Interviewer: What surface does this binder cover?

Designer: A mostly helical face of a plasmid stabilization system protein from Hyphomicrobiales, where exposed hydrophobic side chains lie among charged ones. All the structures and effects here are computational: a prediction, not an assay, decides each outcome.

Interviewer: The target's sequence is MQQLPVYYLREALSDIENIFAYVLKQSQSAVVAIRFVERIYNRCEKIGNAPSGGVKRDDLAQGIRLVPFEKTAVILYRIENQTVQITNIFAGGRDYAAILRHKENDDPV

The starting binder, a 67-residue minibinder, is MAARRILSPEEIRRLEERIESAENEEELDRLMIEIVQTVDPSQISILLQAFFRRKQFLKKRERRRRQ

Structure prediction before any mutation:
Amino acid sequence: MQQLPVYYLREALSDIENIFAYVLKQSQSAVVAIRFVERIYNRCEKIGNAPSGGVKRDDLAQGIRLVPFEKTAVILYRIENQTVQITNIFAGGRDYAAILRHKENDDPV
Amino acid sequence: MAARRILSPEEIRRLEERIESAENEEELDRLMIEIVQTVDPSQISILLQAFFRRKQFLKKRERRRRQ
Repeated sequence: MQQLPVYYLREALSDIENIFAYVLKQSQSAVVAIRFVERIYNRCEKIGNAPSGGVKRDDLAQGIRLVPFEKTAVILYRIENQTVQITNIFAGGRDYAAILRHKENDDPV
Repeated sequence: MAARRILSPEEIRRLEERIESAENEEELDRLMIEIVQTVDPSQISILLQAFFRRKQFLKKRERRRRQ
């Protein structure tokens, strides 16, 4: 299995920031929030070691794959140009299917 | 309750340079804790990216030194 480099799309970086802010608020601990985001990045890097291992979710968006993370979170990615591109990270039981359908209907002008 | 503040672009650049210059994970973690306690959350995202890049670099360097 070929290892692929891992890249983060703008939305995935924004998701990480939002998760950081949420964990920081809930835990009242910079250490807890920093460690959680570090674990997110580590899991994303591991996708590059076995890129075909995620569950295909073309129903959410064409070419999208999903891996679970820490019970209630999911990492979405695509394999494109022999790279892993992290597209979104959803945590806390969010309805990511509804979120993704809304983005699909909002075409940029 | 301590107020977090909005930093100037020069202050942000200086923090990015400090992050990129950290020599080990402990130093990097201490710096990021300070940043989280003093900087407005709206400006954290750029610093988180620098933090993660430096952390990955330090982890890779540490693995090489142990091998």

Each mutant is compared with the parent sequence, meaning the best design so far. Take V36Y. The binder's V36, in its second helix, rests against the target's F20, L24 and A30. Will the target be bound less tightly after this edit?

Designer: Yes, less tightly, by the prediction. The mutant has no reliable pose, so I can't describe the tyrosine's contacts. A large ring may simply not fit where the compact valine sits.

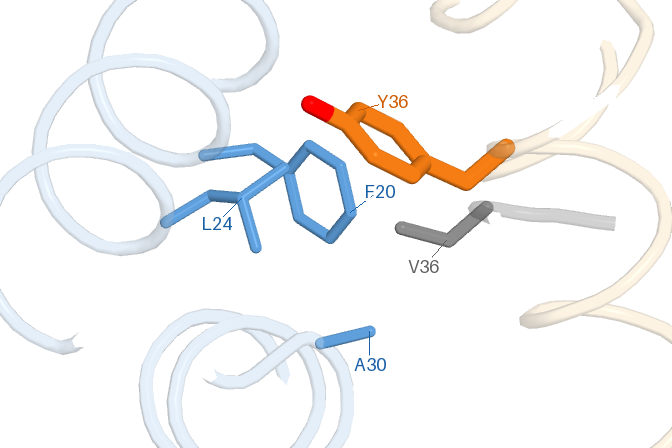
V36Y beside the target's F20, L24 and A30, with the old side chain in gray, the new one in orange and target residues in blue. Dashes in these pictures mark polar contacts in a single prediction; the text follows the consensus of the predictions, so the two can differ.

Interviewer: In the binder's third helix, S45 lies against the target's E17 and hydrogen-bonds to it. Would S45G be worth keeping for binding purposes?

Designer: Yes, predicted binding improves, and this mutant becomes the parent sequence. The glycine only grazes the target's E17 and Y41, so added contact doesn't explain the gain. Possibly, having no side chain here lets the helix settle more comfortably against the target.

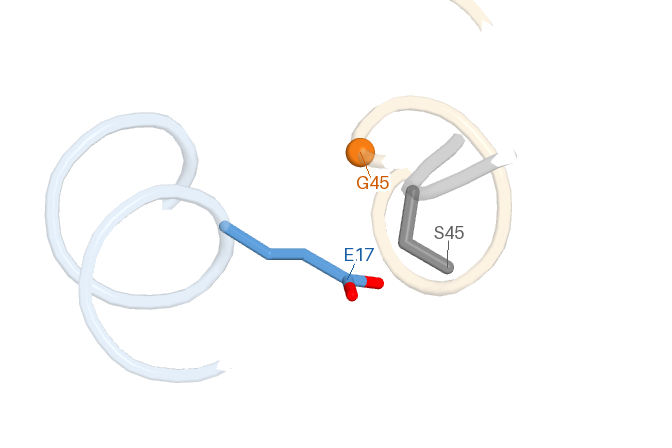
S45G and the target's E17.

Interviewer: Back to the binder's V36, which now touches the target's I34 as well as F20, L24 and A30. How would you characterise the outcome of V36I?

Designer: Impaired binding, as modelled, so valine stays. Isoleucine meets the same target residues, and the binder's L48 picks up contact with the target's E17, so no lost contact accounts for it. Taken with the tyrosine result, it suggests that this spot has little room for anything larger than valine.

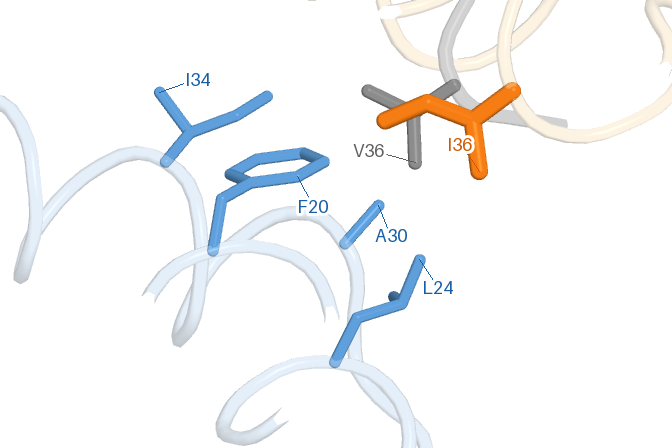
V36I with the target's F20, L24, A30 and I34.

Interviewer: The binder's L48, in the third helix, sits against the target's F20 and V37. Would the L48M mutant bind less well than the parent sequence?

Designer: Yes, it is expected to bind less well. Methionine holds on to V37 but loses F20. Elsewhere, the binder's D29 gains a salt bridge to the target's R35, while the binder's K55 comes close to that same positive charge. Branched leucine probably fills the space between F20 and V37 better than a slender, flexible chain does.

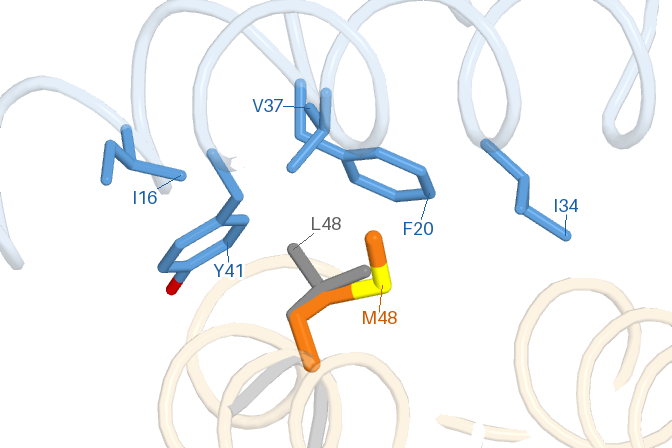
L48M among the target's I16, F20, I34, V37 and Y41.

Interviewer: One turn along that helix, F51 leans on the target's I34. Can you tell me whether F51L damages the interface?

Designer: Yes, binding likely suffers in the prediction, and the edit is dropped. The leucine makes no lasting contact with the target, and the binder adopts a different pose. With the whole arrangement shifted, I can't pin the decline on the missing I34 contact.

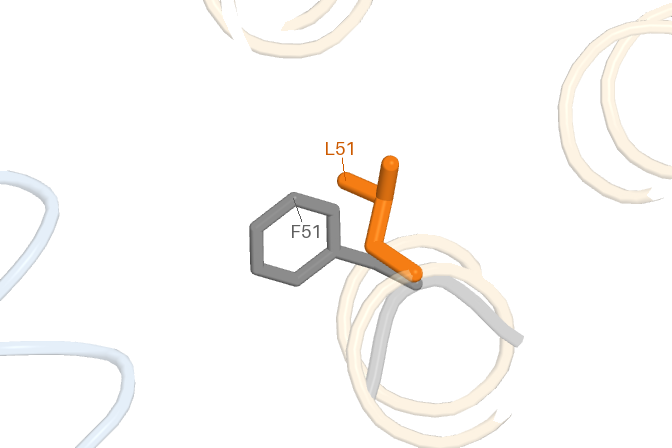
F51L, with the old binder laid onto the new pose and no target residue near enough to be drawn.

Interviewer: The next mutant combines P41Q and R53K. The binder's P41, in the loop before the third helix, just brushes the target's E17, and R53, within that helix, has no consistent target contact. Does the pair do anything to binding?

Designer: Yes, it strengthens predicted binding, and both edits enter the parent sequence. Q41 lies against the target's L24, K53 stays out of contact, and the binder's Q56 gains a hydrogen bond to the target's N42. Replacing proline might give the loop more freedom and reach, but the edits arrive together, so neither can claim the credit.

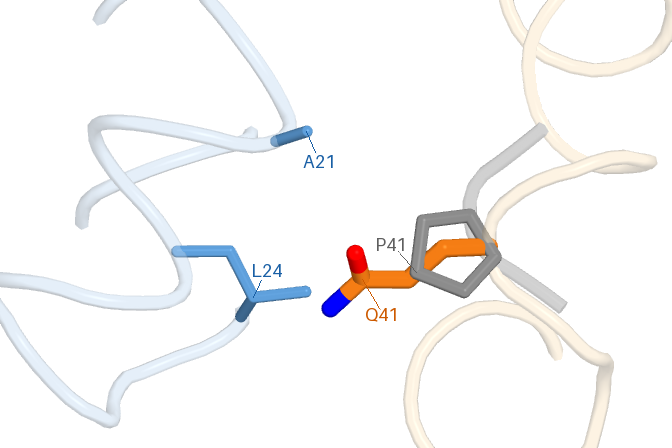
P41Q with the target's A21 and L24.

Interviewer: The binder's F51 is still against the target's I34. Will the target be bound less tightly after F51G?

Designer: No, the prediction is tighter binding, and the edit is carried forward. Glycine makes no steady contact itself, but the interface rearranges. The backbone of the binder's G45 now hydrogen-bonds to the target's E17 and Y41, and the binder's L48 reaches I34. The binder's E25 no longer sits near the like-charged E38 of the target, while its M32 lets go of I34 and its V36 lets go of L24.

I infer that removing the side chain lets the helix seat differently, in a way that the still bulky leucine doesn't allow. One substitution can be a poor guide to another at the same position.

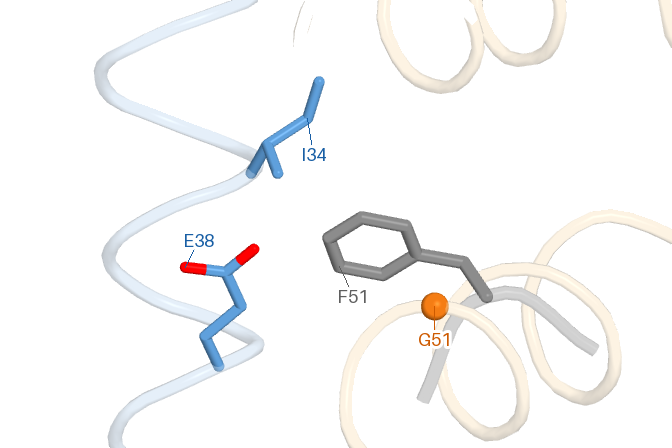
F51G with the target's I34 and E38.

Interviewer: The binder's K55, in the third helix, lies along the target's E38 and forms a salt bridge with it, though it is also near the positive R35. Would K55I be worth adopting?

Designer: No, predicted binding declines sharply, and no dependable pose emerges. Isoleucine removes any repulsion from R35, but it cannot pair with E38. The salt bridge seems to matter much more than the nearby like charge.

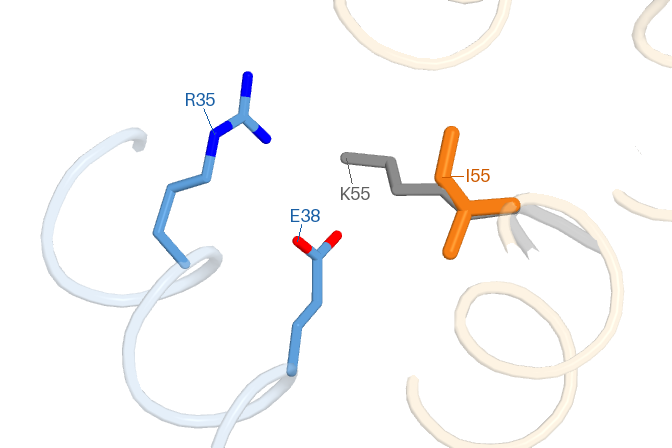
K55I laid onto the parent sequence's pose, with the target's R35 and E38.

Interviewer: Now I44D with G45D, both early in the third helix. The binder's I44 contacts the target's F20, and G45 makes those backbone hydrogen bonds to E17 and Y41. What is the binding outcome?

Designer: Severely impaired binding, as computed, with no trustworthy placement of the binder. Going by the parent sequence's pose, one aspartate would put a charge against the F20 ring, and the other would crowd a close approach beside the acidic E17. Either could be harmful, and this mutant can't separate them.

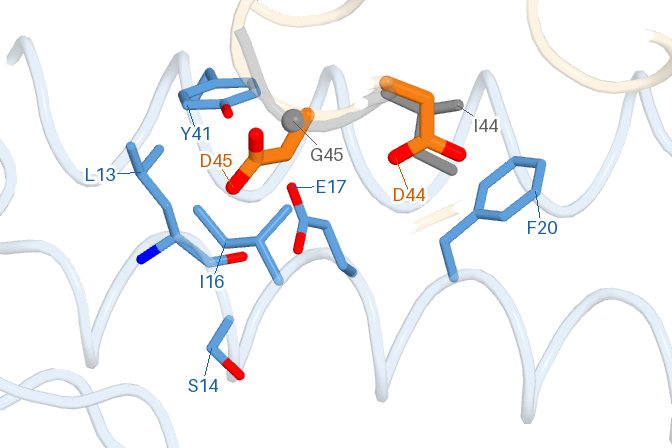
I44D and G45D laid onto the parent sequence's pose, with the target's L13, S14, I16, E17, F20 and Y41.

Interviewer: Consider K55E, at the lysine that pairs with the target's E38 close to R35. Would this mutant bind less well than the parent sequence?

Designer: Yes, far less well in the prediction, and the pose is too uncertain to read. Glutamate could in principle pair with R35, but it would also face the negative E38. Since both the neutral and the acidic replacement fare badly, a positive partner for E38 looks important.

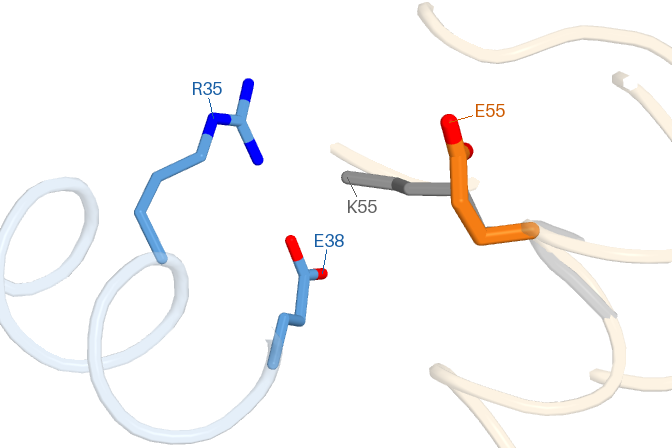
K55E laid onto the parent sequence's pose, with the target's R35 and E38.

Interviewer: In the current parent sequence, the loop residue Q41 touches the target's E17 and hydrogen-bonds to N18. Does Q41V damage the interface?

Designer: No, predicted binding holds at about the same level, and glutamine remains. Valine gives up the N18 bond and rests on the target's E17 and A21. Either that bond is worth little or the new packing makes up for it.

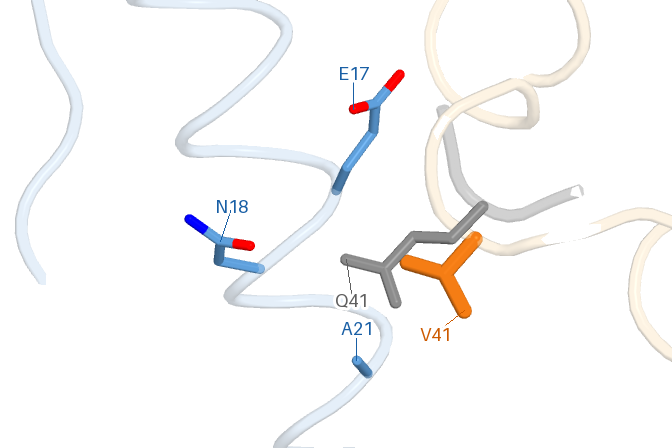
Q41V with the target's E17, N18 and A21.

Interviewer: The binder's Q56, in the third helix, now only skims the target's N42. Does Q56Y do anything to binding at all?

Designer: Yes, it weakens modelled binding. Tyrosine finds no stable partner, and contacts shift elsewhere. The binder's F52 gains the target's I34 and V37, its K59 forms a salt bridge to E38, and its D29 is no longer near that acid. However, the binder's L48 loses both F20 and I34. That may be the costly part, since L48M also loses F20 and also does worse.

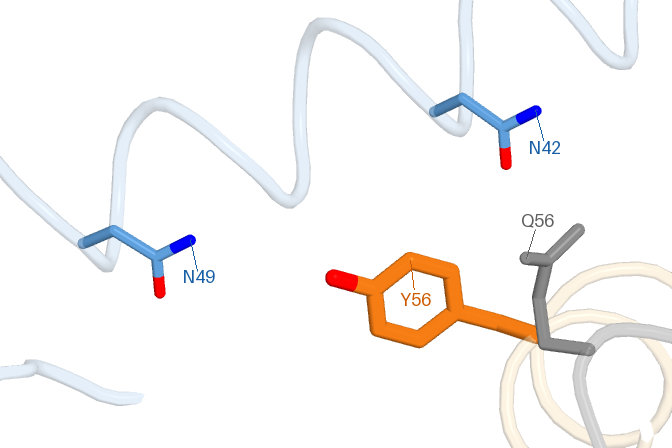
Q56Y with the target's N42 and N49.

Interviewer: The binder's Q49, in the same helix, lies against the target's Y8 and Y41. Will the target be bound less tightly after Q49H?

Designer: Yes, it is predicted to be held less tightly. Locally the edit looks attractive: histidine keeps both tyrosines, adds the target's L13 and hydrogen-bonds to Y41, while the binder's Q56 bonds to N42. But the binder's G45 loses its backbone bonds to E17 and Y41, and L48 loses I34. The new contacts apparently come at the expense of how the helix sits.

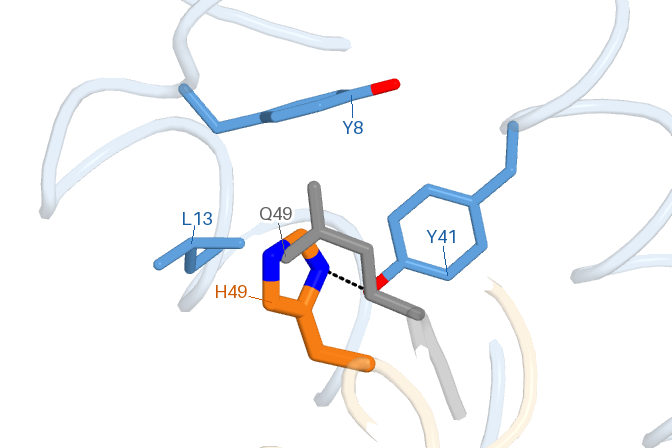
Q49H with the target's Y8, L13 and Y41.

Interviewer: What about Q49L, replacing that same glutamine against the target's Y8 and Y41? Would it be worth keeping?

Designer: Yes, binding is expected to improve, and leucine joins the parent sequence. It touches the same tyrosines, so the difference probably lies in the kind of contact. A nonpolar side chain suits aromatic rings, and it avoids the cost of stripping water from a polar amide.

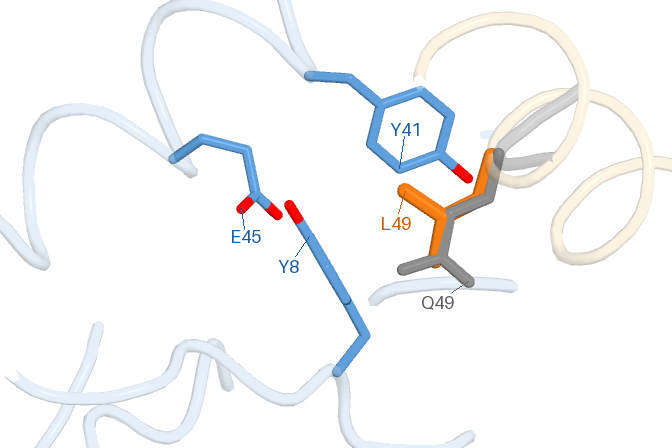
Q49L with the target's Y8, Y41 and E45.

Interviewer: Take D29Q together with L49W. The binder's D29, in the second helix, forms a salt bridge with the target's R35 but is close to the acidic E38, and L49 rests on Y8 and Y41. How would you characterise the result?

Designer: Essentially unchanged predicted binding, so neither edit is kept. Q29 sheds both the attraction and the repulsion, and only lightly touches the target's V31 and R35. Tryptophan covers the same tyrosines, and the binder's K53 gains a salt bridge to the target's E45. Each edit might be neutral, or their effects might cancel.

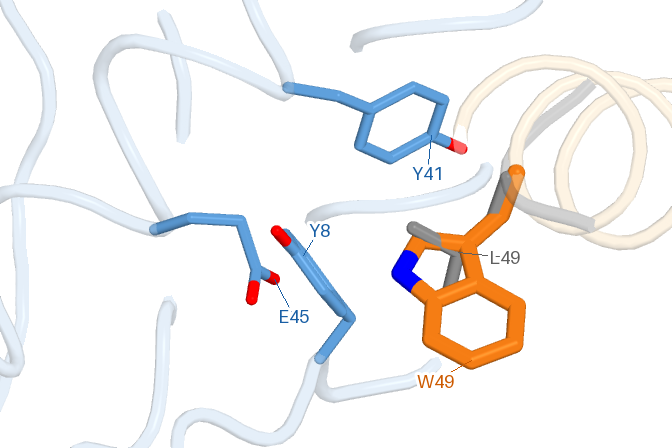
L49W with the target's Y8, Y41 and E45.

Interviewer: And L49Y alone, again where leucine meets the target's Y8 and Y41? Would that mutant bind less well than the parent sequence?

Designer: No, about as well, according to the prediction, and leucine stays. The new tyrosine keeps both contacts, reaches the target's E45 and hydrogen-bonds to it, and the binder's K53 again pairs with E45. These polar additions bring no clear benefit, perhaps because water competes for them. Covering Y8 and Y41 with a largely nonpolar group seems to be enough.

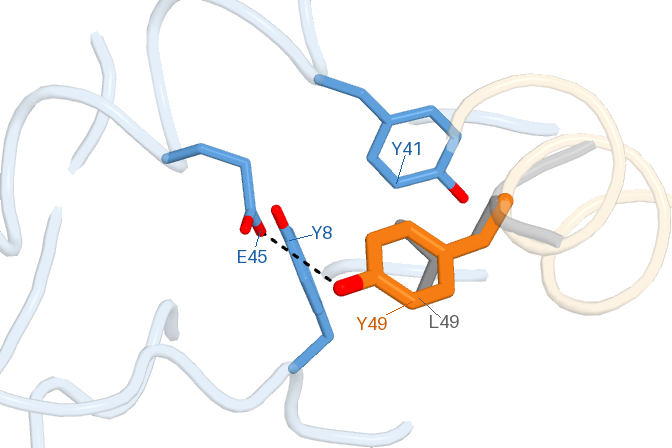
L49Y with the target's Y8, Y41 and E45.

Interviewer: Which design comes out best overall?

Designer: The one carrying P41Q, S45G, Q49L, F51G and R53K. Its interface is modelled with confidence, and its predicted binding is far better than that of the starting binder.

Its sequence is MAARRILSPEEIRRLEERIESAENEEELDRLMIEIVQTVDQSQIGILLLAGFKRKQFLKKRERRRRQ

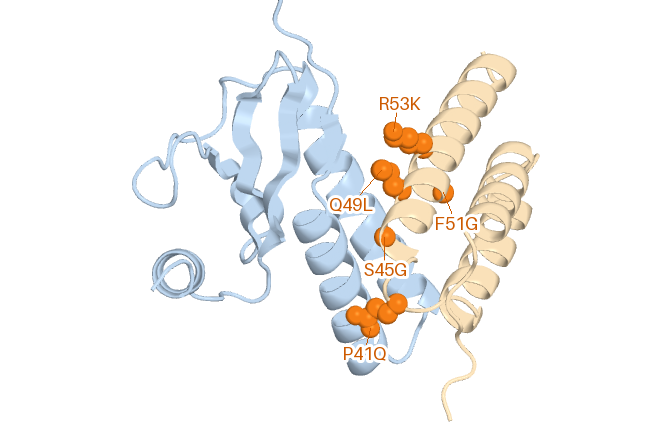
The whole final complex, with the target in pale blue, the binder in pale orange and the side chains that differ from the start as orange spheres.

Interviewer: So what does this target want from a binder?

Designer: The predictions favor a closely seated third helix with well-fitted hydrophobic side chains. The binder's V36, I44 and L48 gather around the target's F20, with L48 also covering I34 and V37. At binder position 49 they favor leucine against the target's Y8 and Y41, with tyrosine about as good and the more polar glutamine and histidine worse. The binder's I33 on the target's V31, and its F52 across E38, Y41, N42 and E45, complete the packing, though neither is varied here.

They also favor glycine at binder position 45, where the backbone bonds to the target's E17 and Y41, glycine at 51, and lysine at 55 to pair with the target's E38. Loop position 41 accepts glutamine or valine.

On the binder, the things to avoid are extra bulk at 36, methionine at 48, leucine at 51, tyrosine at 56, aspartates at 44 and 45 together, and loss of the positive charge at 55. More broadly, the predictions favor preserving the fit of the whole helix over collecting extra contacts at any one position.